# Tuning a helical minibinder against a transglycosylase SLT domain protein

The starting design is an 82-residue minibinder that lays helices 1 and 3 against a transglycosylase SLT domain-containing protein from a Deltaproteobacteria bacterium. All structures and binding effects here are computed, not measured.

Target sequence: MDRATSRGYLHYIHRVFYQYNLPPELAHLPLLESCFDTRADSGSARGMWQFTKTTAEDYGLHVGWLSDDRLNWRKATDSAARYLKKLGKMFDNNWELALAGYNGGPGYMAQEIKSQGTRNFWKLKLRKETHEYVPKFLAMLSVARKRYPELYFQGSPRAWATSS

Starting binder: MSEKEELIELALDMSDLFSAMIKELGNPKAEKKLDEYDKEIDDLVKKAEKMSEDELDEFRKKYRKVNKKRLKAIFEAVKDNQ

The predicted pose of the binder on its target:
Amino acid sequence: MDRATSRGYLHYIHRVFYQYNLPPELAHLPLLESCFDTRADSGSARGMWQFTKTTAEDYGLHVGWLSDDRLNWRKATDSAARYLKKLGKMFDNNWELALAGYNGGPGYMAQEIKSQGTRNFWKLKLRKETHEYVPKFLAMLSVARKRYPELYFQGSPRAWATSS
Amino acid sequence: MSEKEELIELALDMSDLFSAMIKELGNPKAEKKLDEYDKEIDDLVKKAEKMSEDELDEFRKKYRKVNKKRLKAIFEAVKDNQ
Repeated sequence: MDRATSRGYLHYIHRVFYQYNLPPELAHLPLLESCFDTRADSGSARGMWQFTKTTAEDYGLHVGWLSDDRLNWRKATDSAARYLKKLGKMFDNNWELALAGYNGGPGYMAQEIKSQGTRNFWKLKLRKETHEYVPKFLAMLSVARKRYPELYFQGSPRAWATSS
Repeated sequence: MSEKEELIELALDMSDLFSAMIKELGNPKAEKKLDEYDKEIDDLVKKAEKMSEDELDEFRKKYRKVNKKRLKAIFEAVKDNQ
């Protein structure tokens, strides 16, 4: 392992996400979640991917007193890929909805879609943090594409397009 | 590489990353904010060089707060350009 830098993390994440047929744009999620701090702790969520205990365990990570796989960034990257793949399937590859589900919980998003009668993220009334999450991700993506253009040509060029 | 050394390396890398991102946007107000946040990070890194491993949680909390401000500044700069 070379240096603990964003390039090293992104290179590995991009490779894993390619294997899962995920949009390469999603590799920048840790920038928003933890700024790539592999040991970040926000109270209820831990690690580079900011998993809650429940989600971590659902996707193959051990969480206990003696060890917490959420802090193993390579193992957690595989679990994040599996979680994002599931979210994509759940929301028919509408990545605004899937990302809102990542932040606010997929059950919450499914219920809001049902109760409000729309699948258009921009028309949904959501909790403030979840409502702001997607525009913040897209803003970071718009700049990251300019900074890291080679990373976005390794995946499918049509995997995801912004809806804005 | 120790946990402290990795965290310091990451903190400096993130300063470079955010500087590169803000330059893509050409927003003097946001650039000034990021310069101020870079100084906060540099001060934090200097303190971290003297920290024991069990003091790093306080570094991480402050680091996270500064980074949230950086992300907000970039988000606002992107909105300003629209």

Binder helix 1 runs from the target's R39 and N-terminal residues, past C35 and F36, to a hydrophobic patch formed by L31, M140 and V143. Helix 3 lies alongside, reaching from target D37 to P135, K136 and A139.

## The hydrophobic patch and its charged borders

The first variant combines M21K and R60Y, and the modelled interface deteriorates severely. In the parent, the best design so far, M21 rests on target L31, M140 and V143, while R60 forms a salt bridge with target D37. The variant cannot be placed reliably, so its contacts are unknown. Burying a lysine and removing an ion pair are both plausible costs.

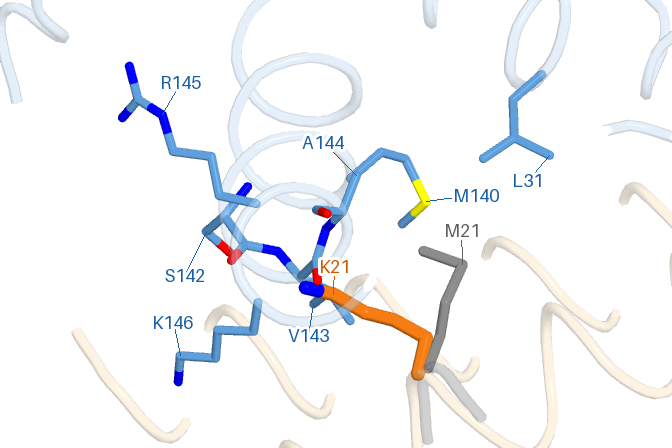
M21K laid onto the parent's pose near target L31, M140 and V143, with the old side chain gray, the new one orange and target residues blue. Here and below, any dashes link polar atoms that lie close in one sampled model; the description keeps to bonds found in a majority of the models.

With I41V and K72D, the modelled interface improves. Binder position 41, on helix 2, has no lasting target contact either way. K72 has none either, but D72 forms a salt bridge with target K136, making charge complementarity the likelier explanation. Binder R64 also gains a hydrogen bond to target Q50, while M14 leaves target F36. Both substitutions are carried forward in the new parent.

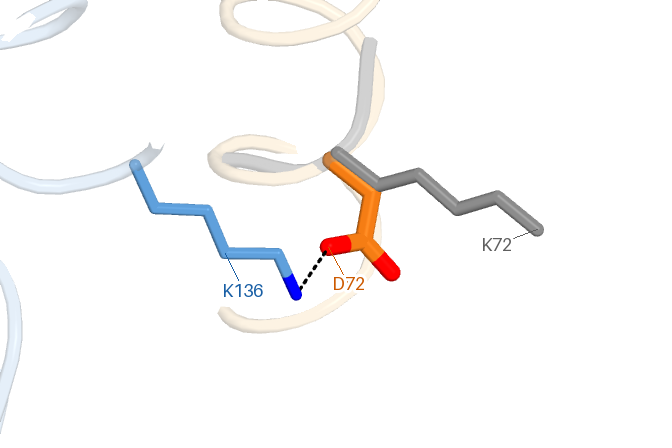
K72D beside target K136.

E3Y with F75K is predicted to be damaging. Y3 stays against target R39, exchanging the salt bridge for a hydrogen bond to target D37. K75 keeps the phenylalanine's contacts with target K136 and A139 but loses P135, and a positive charge beside K136 is probably unwelcome. The parent stays.

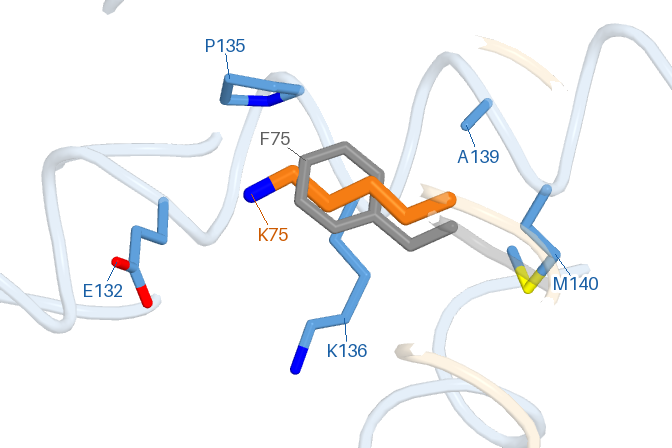
F75K with target P135, K136 and A139.

Pairing E6F with M21I makes the modelled interface deteriorate sharply, and neither is kept. Binder position 6 moves from target A4 to D37 and R39. I21 retains target V143 but loses L31 and M140, suggesting that a branched side chain lacks methionine's reach. Binder R64 also loses its hydrogen bonds to the target's E33 backbone and Q50.

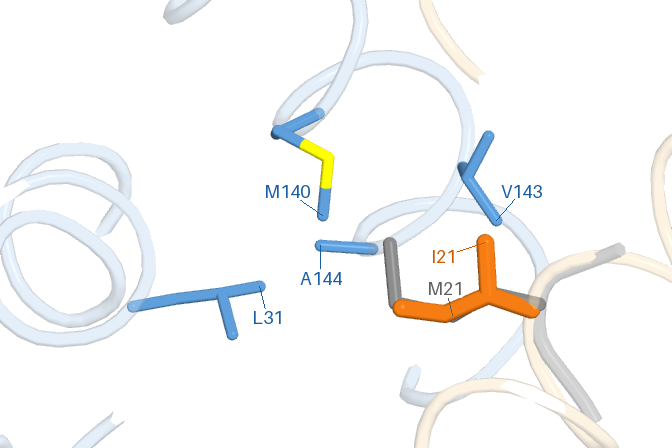
M21I with target L31, M140 and V143.

L71E, D72Q, F75A and V78F together are predicted to be highly damaging. E71 holds a carboxylate against the target's nonpolar L32 and M140 and loses leucine's contact with C35. Q72 replaces the salt bridge to target K136 with a hydrogen bond, and A75 only grazes the surface its ring once covered. F78 reaches target S142 as well as A139, but the pose shifts, so the blame is hard to divide. The set is dropped.

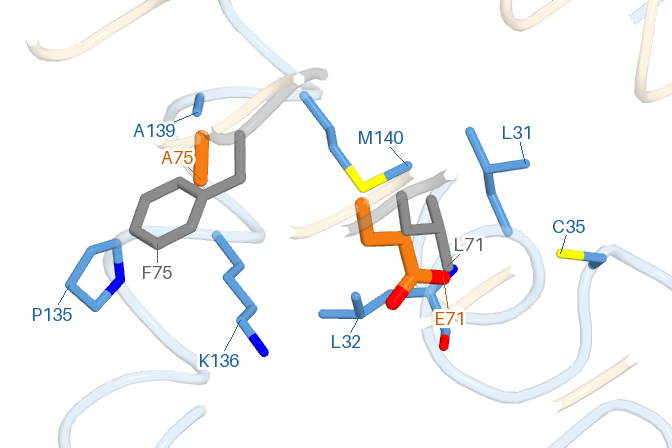
L71E and F75A with target L32, C35, K136 and M140.

## The polar loop and its surroundings

The modelled interface deteriorates greatly with L7M, M14I, R60K and R64K, leaving the parent in place. M7 gives up a marginal contact with target D37, and I14 touches target F36 instead of C35. K60 loses target D37 and R39, while K64 merely brushes target D41 and S42 in place of bonding to E33 and Q50. Lysine preserves charge, so arginine's length and spread of hydrogen bond donors may be what this loop requires.

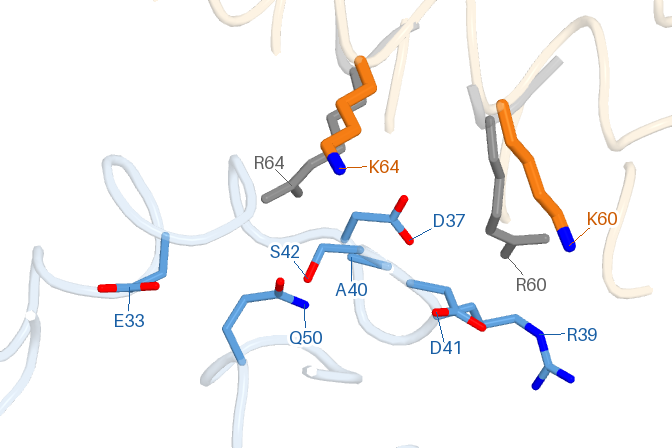
R64K and R60K with target E33, D37, R39 and Q50.

D13I plus L71K is predicted to be strongly damaging and is discarded. Binder D13 sits against target T5 and hydrogen bonds to the backbone and side chain of S6; isoleucine cannot make those bonds and touches target D2 instead. K71 bonds to the target's L32 backbone but brings a charge against L32 and M140, probably at a desolvation cost. Binder R64 loses its hydrogen bonds too.

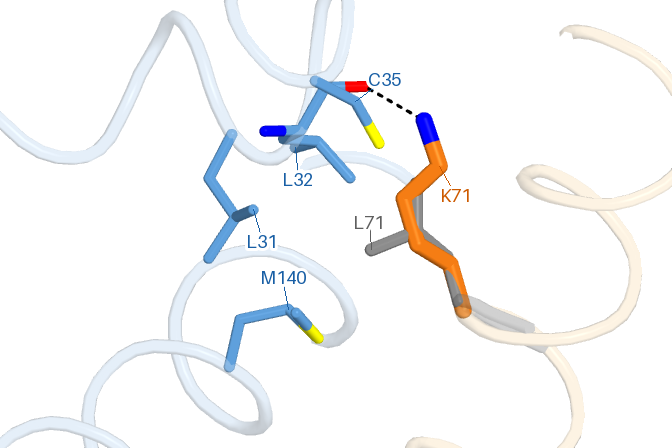
L71K with target L31, L32, C35 and M140.

E3R and E31S are predicted to be tolerated, with no real change, so the parent stands. Binder position 31 makes no stable target contact before or after. R3 still leans on target R39, although a salt bridge has become a meeting of like charges. That ion pair apparently contributes little.

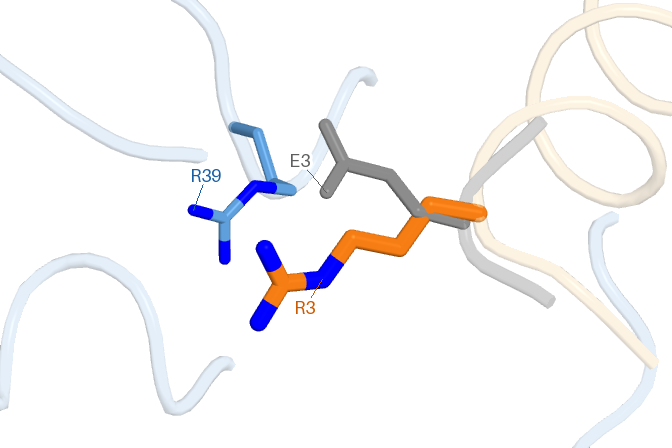
E3R beside target R39.

Under E3N, D38V, R64N and N67R, the modelled interface deteriorates markedly. N3 loses target R39, N64 loses target E33 and Q50, and binder position 38 remains out of contact. R67 keeps target C35 while adding S34 and a hydrogen bond to the L32 backbone, which does not rescue the variant. Shortening R64 is a likely cost, though the bulkier R67 could also disturb the fit. None is retained.

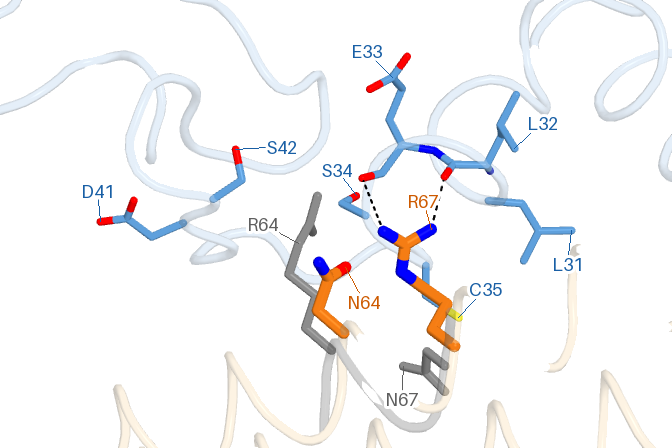
N67R and R64N with target L32, E33, S34 and C35.

## The ends of the binding surface

The combination E3N, V45I, R64N and F75L is predicted to be damaging and is set aside. Binder position 45 stays off the interface. N3 hardly reaches target R39, and N64 skims target S34, D37 and A40 without arginine's hydrogen bonds. L75 holds target K136 but loses P135 and A139, so the cost may be spread across both ends.

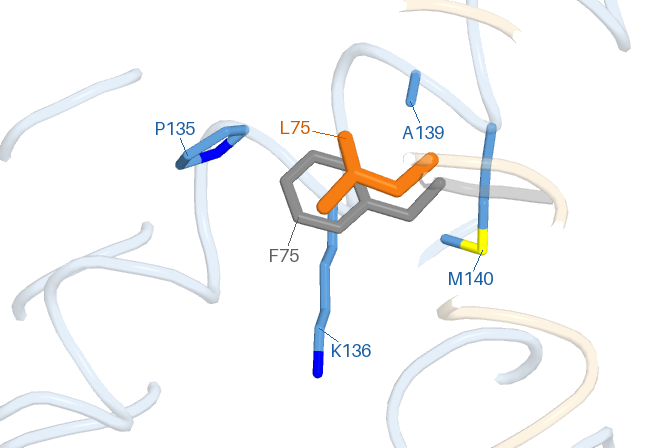
F75L with target P135, K136 and A139.

When M14I accompanies F75L, the modelled interface deteriorates. I14 still meets target C35, and L75 still meets target P135, K136 and A139, so the local contacts do not explain the result. One possible cause lies elsewhere: binder R64 trades its bonds to target E33 and Q50 for one to the D41 backbone. The parent is unchanged.

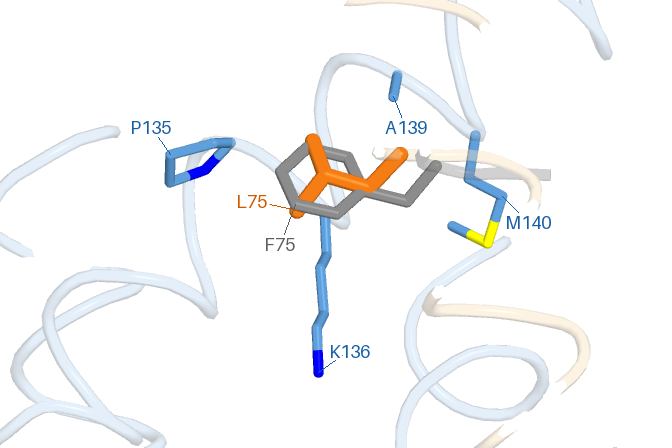
F75L alongside target P135, K136, A139 and M140.

E3K, E6F, L17I and R60K are predicted to be very damaging as a group, and all are dropped. K3 sets a like charge near target R39, and F6 moves from target A4 to R39. I17 loses leucine's packing against target L31 and Y148, scarcely reaching S6, and K60 again lets go of target D37. Since position 3 accepts arginine, the other substitutions are the stronger suspects.

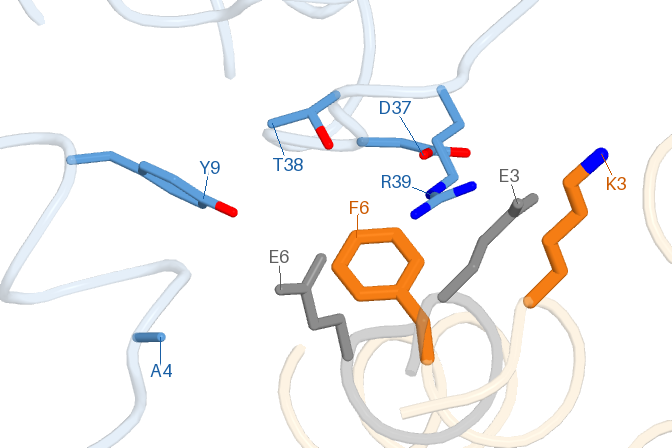
E6F and E3K with target A4, D37 and R39.

L10Y with D72S causes the modelled interface to deteriorate, so the parent remains. Y10 keeps target F36 and D37 and bonds to the C35 backbone, but a backbone hydrogen bond to target A4 disappears, as does binder E3's hold on target R39. S72 forfeits the salt bridge to target K136. Either the larger ring or the missing charge could be responsible.

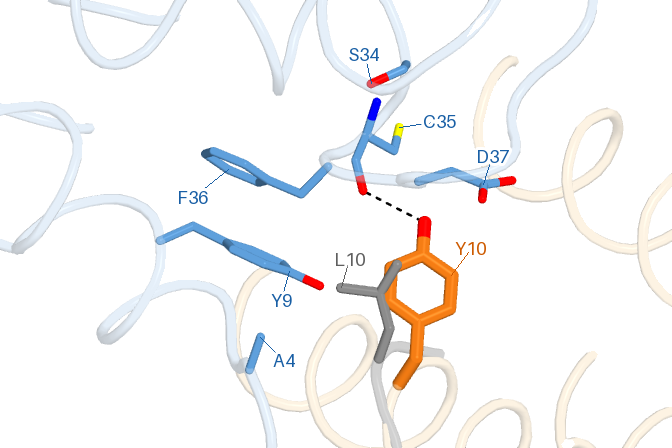
L10Y with target A4, C35, F36 and D37.

## Along the target helix bearing M140

With M14I, A20Y, L71H and E76K, the modelled interface improves, and this variant becomes the parent. Where alanine touches only target R147, Y20 lies against K146 and R147 and hydrogen bonds to the K146 backbone. H71 keeps target L32 and M140, loses C35 and bonds to the L31 backbone. Unlike glutamate or lysine, histidine can readily offer a polar group while staying neutral.

I14 keeps target C35, and binder position 76 has no steady partner either way. Binder L17, F18 and M21 gain contacts with target R147, M140 and A144 respectively, while binder E24 and F75 lose R147 and A139. Y20 and H71 look the likeliest contributors, but neither is tested alone.

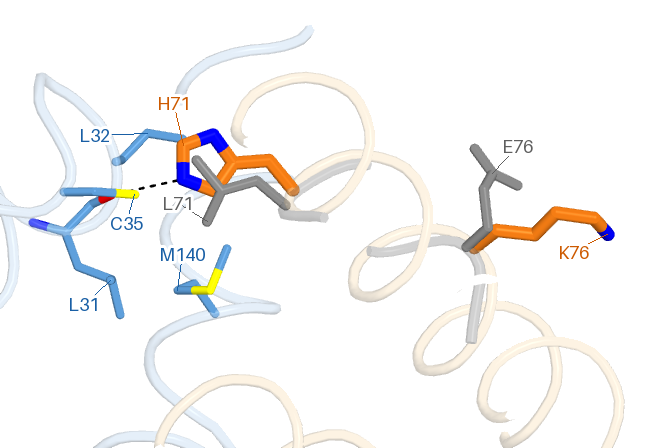
L71H and E76K, with target L31, L32, C35 and M140.

E3Q and I74L are predicted to be tolerated, leaving the design about level with its parent, and are not carried forward. Q3 replaces the salt bridge to target R39 with a hydrogen bond. L74 adds target V143 to its M140 contact, but binder F18 and M21 lose M140, so the packing seems merely redistributed.

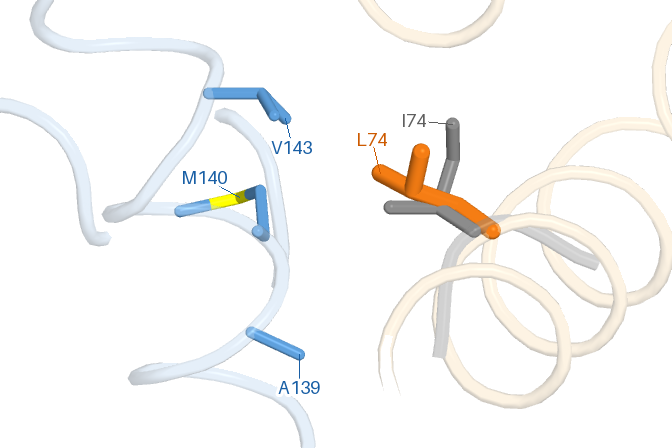
I74L with target A139, M140 and V143.

## What the target wants

The best design carries M14I, A20Y, I41V, L71H, K72D and E76K, and its modelled interface is confidently placed and greatly improved over the start.

Final binder: MSEKEELIELALDISDLFSYMIKELGNPKAEKKLDEYDKEVDDLVKKAEKMSEDELDEFRKKYRKVNKKRHDAIFKAVKDNQ

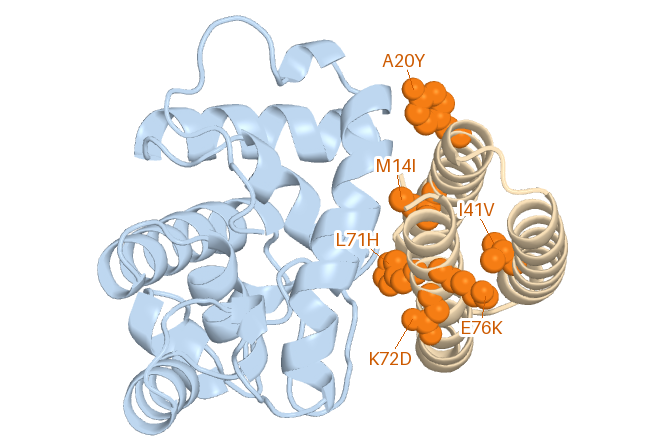
The final complex, with the target pale blue, the binder pale orange and side chains that differ from the start as orange spheres.

The predictions favor a nonpolar center, with binder L17 and a long, flexible M21 covering the target surface around L31, and F75 against target P135 and K136. Around it they favor specific polar partners: binder D13 for target S6, R60 for D37, R64 for E33 and Q50, and D72 for K136. Tyrosine at binder position 20 and histidine at 71 appear to suit the target by combining packing with backbone hydrogen bonds. Position 3 is permissive, and 74 accepts isoleucine or leucine.

Because the substitutions come in groups, each preference is an inference. With that caveat, the predictions favor keeping full charges away from binder positions 21, 71 and 75, avoiding isoleucine at 13, 17 and 21, and neither shrinking F75 nor replacing R60 or R64, even with lysine.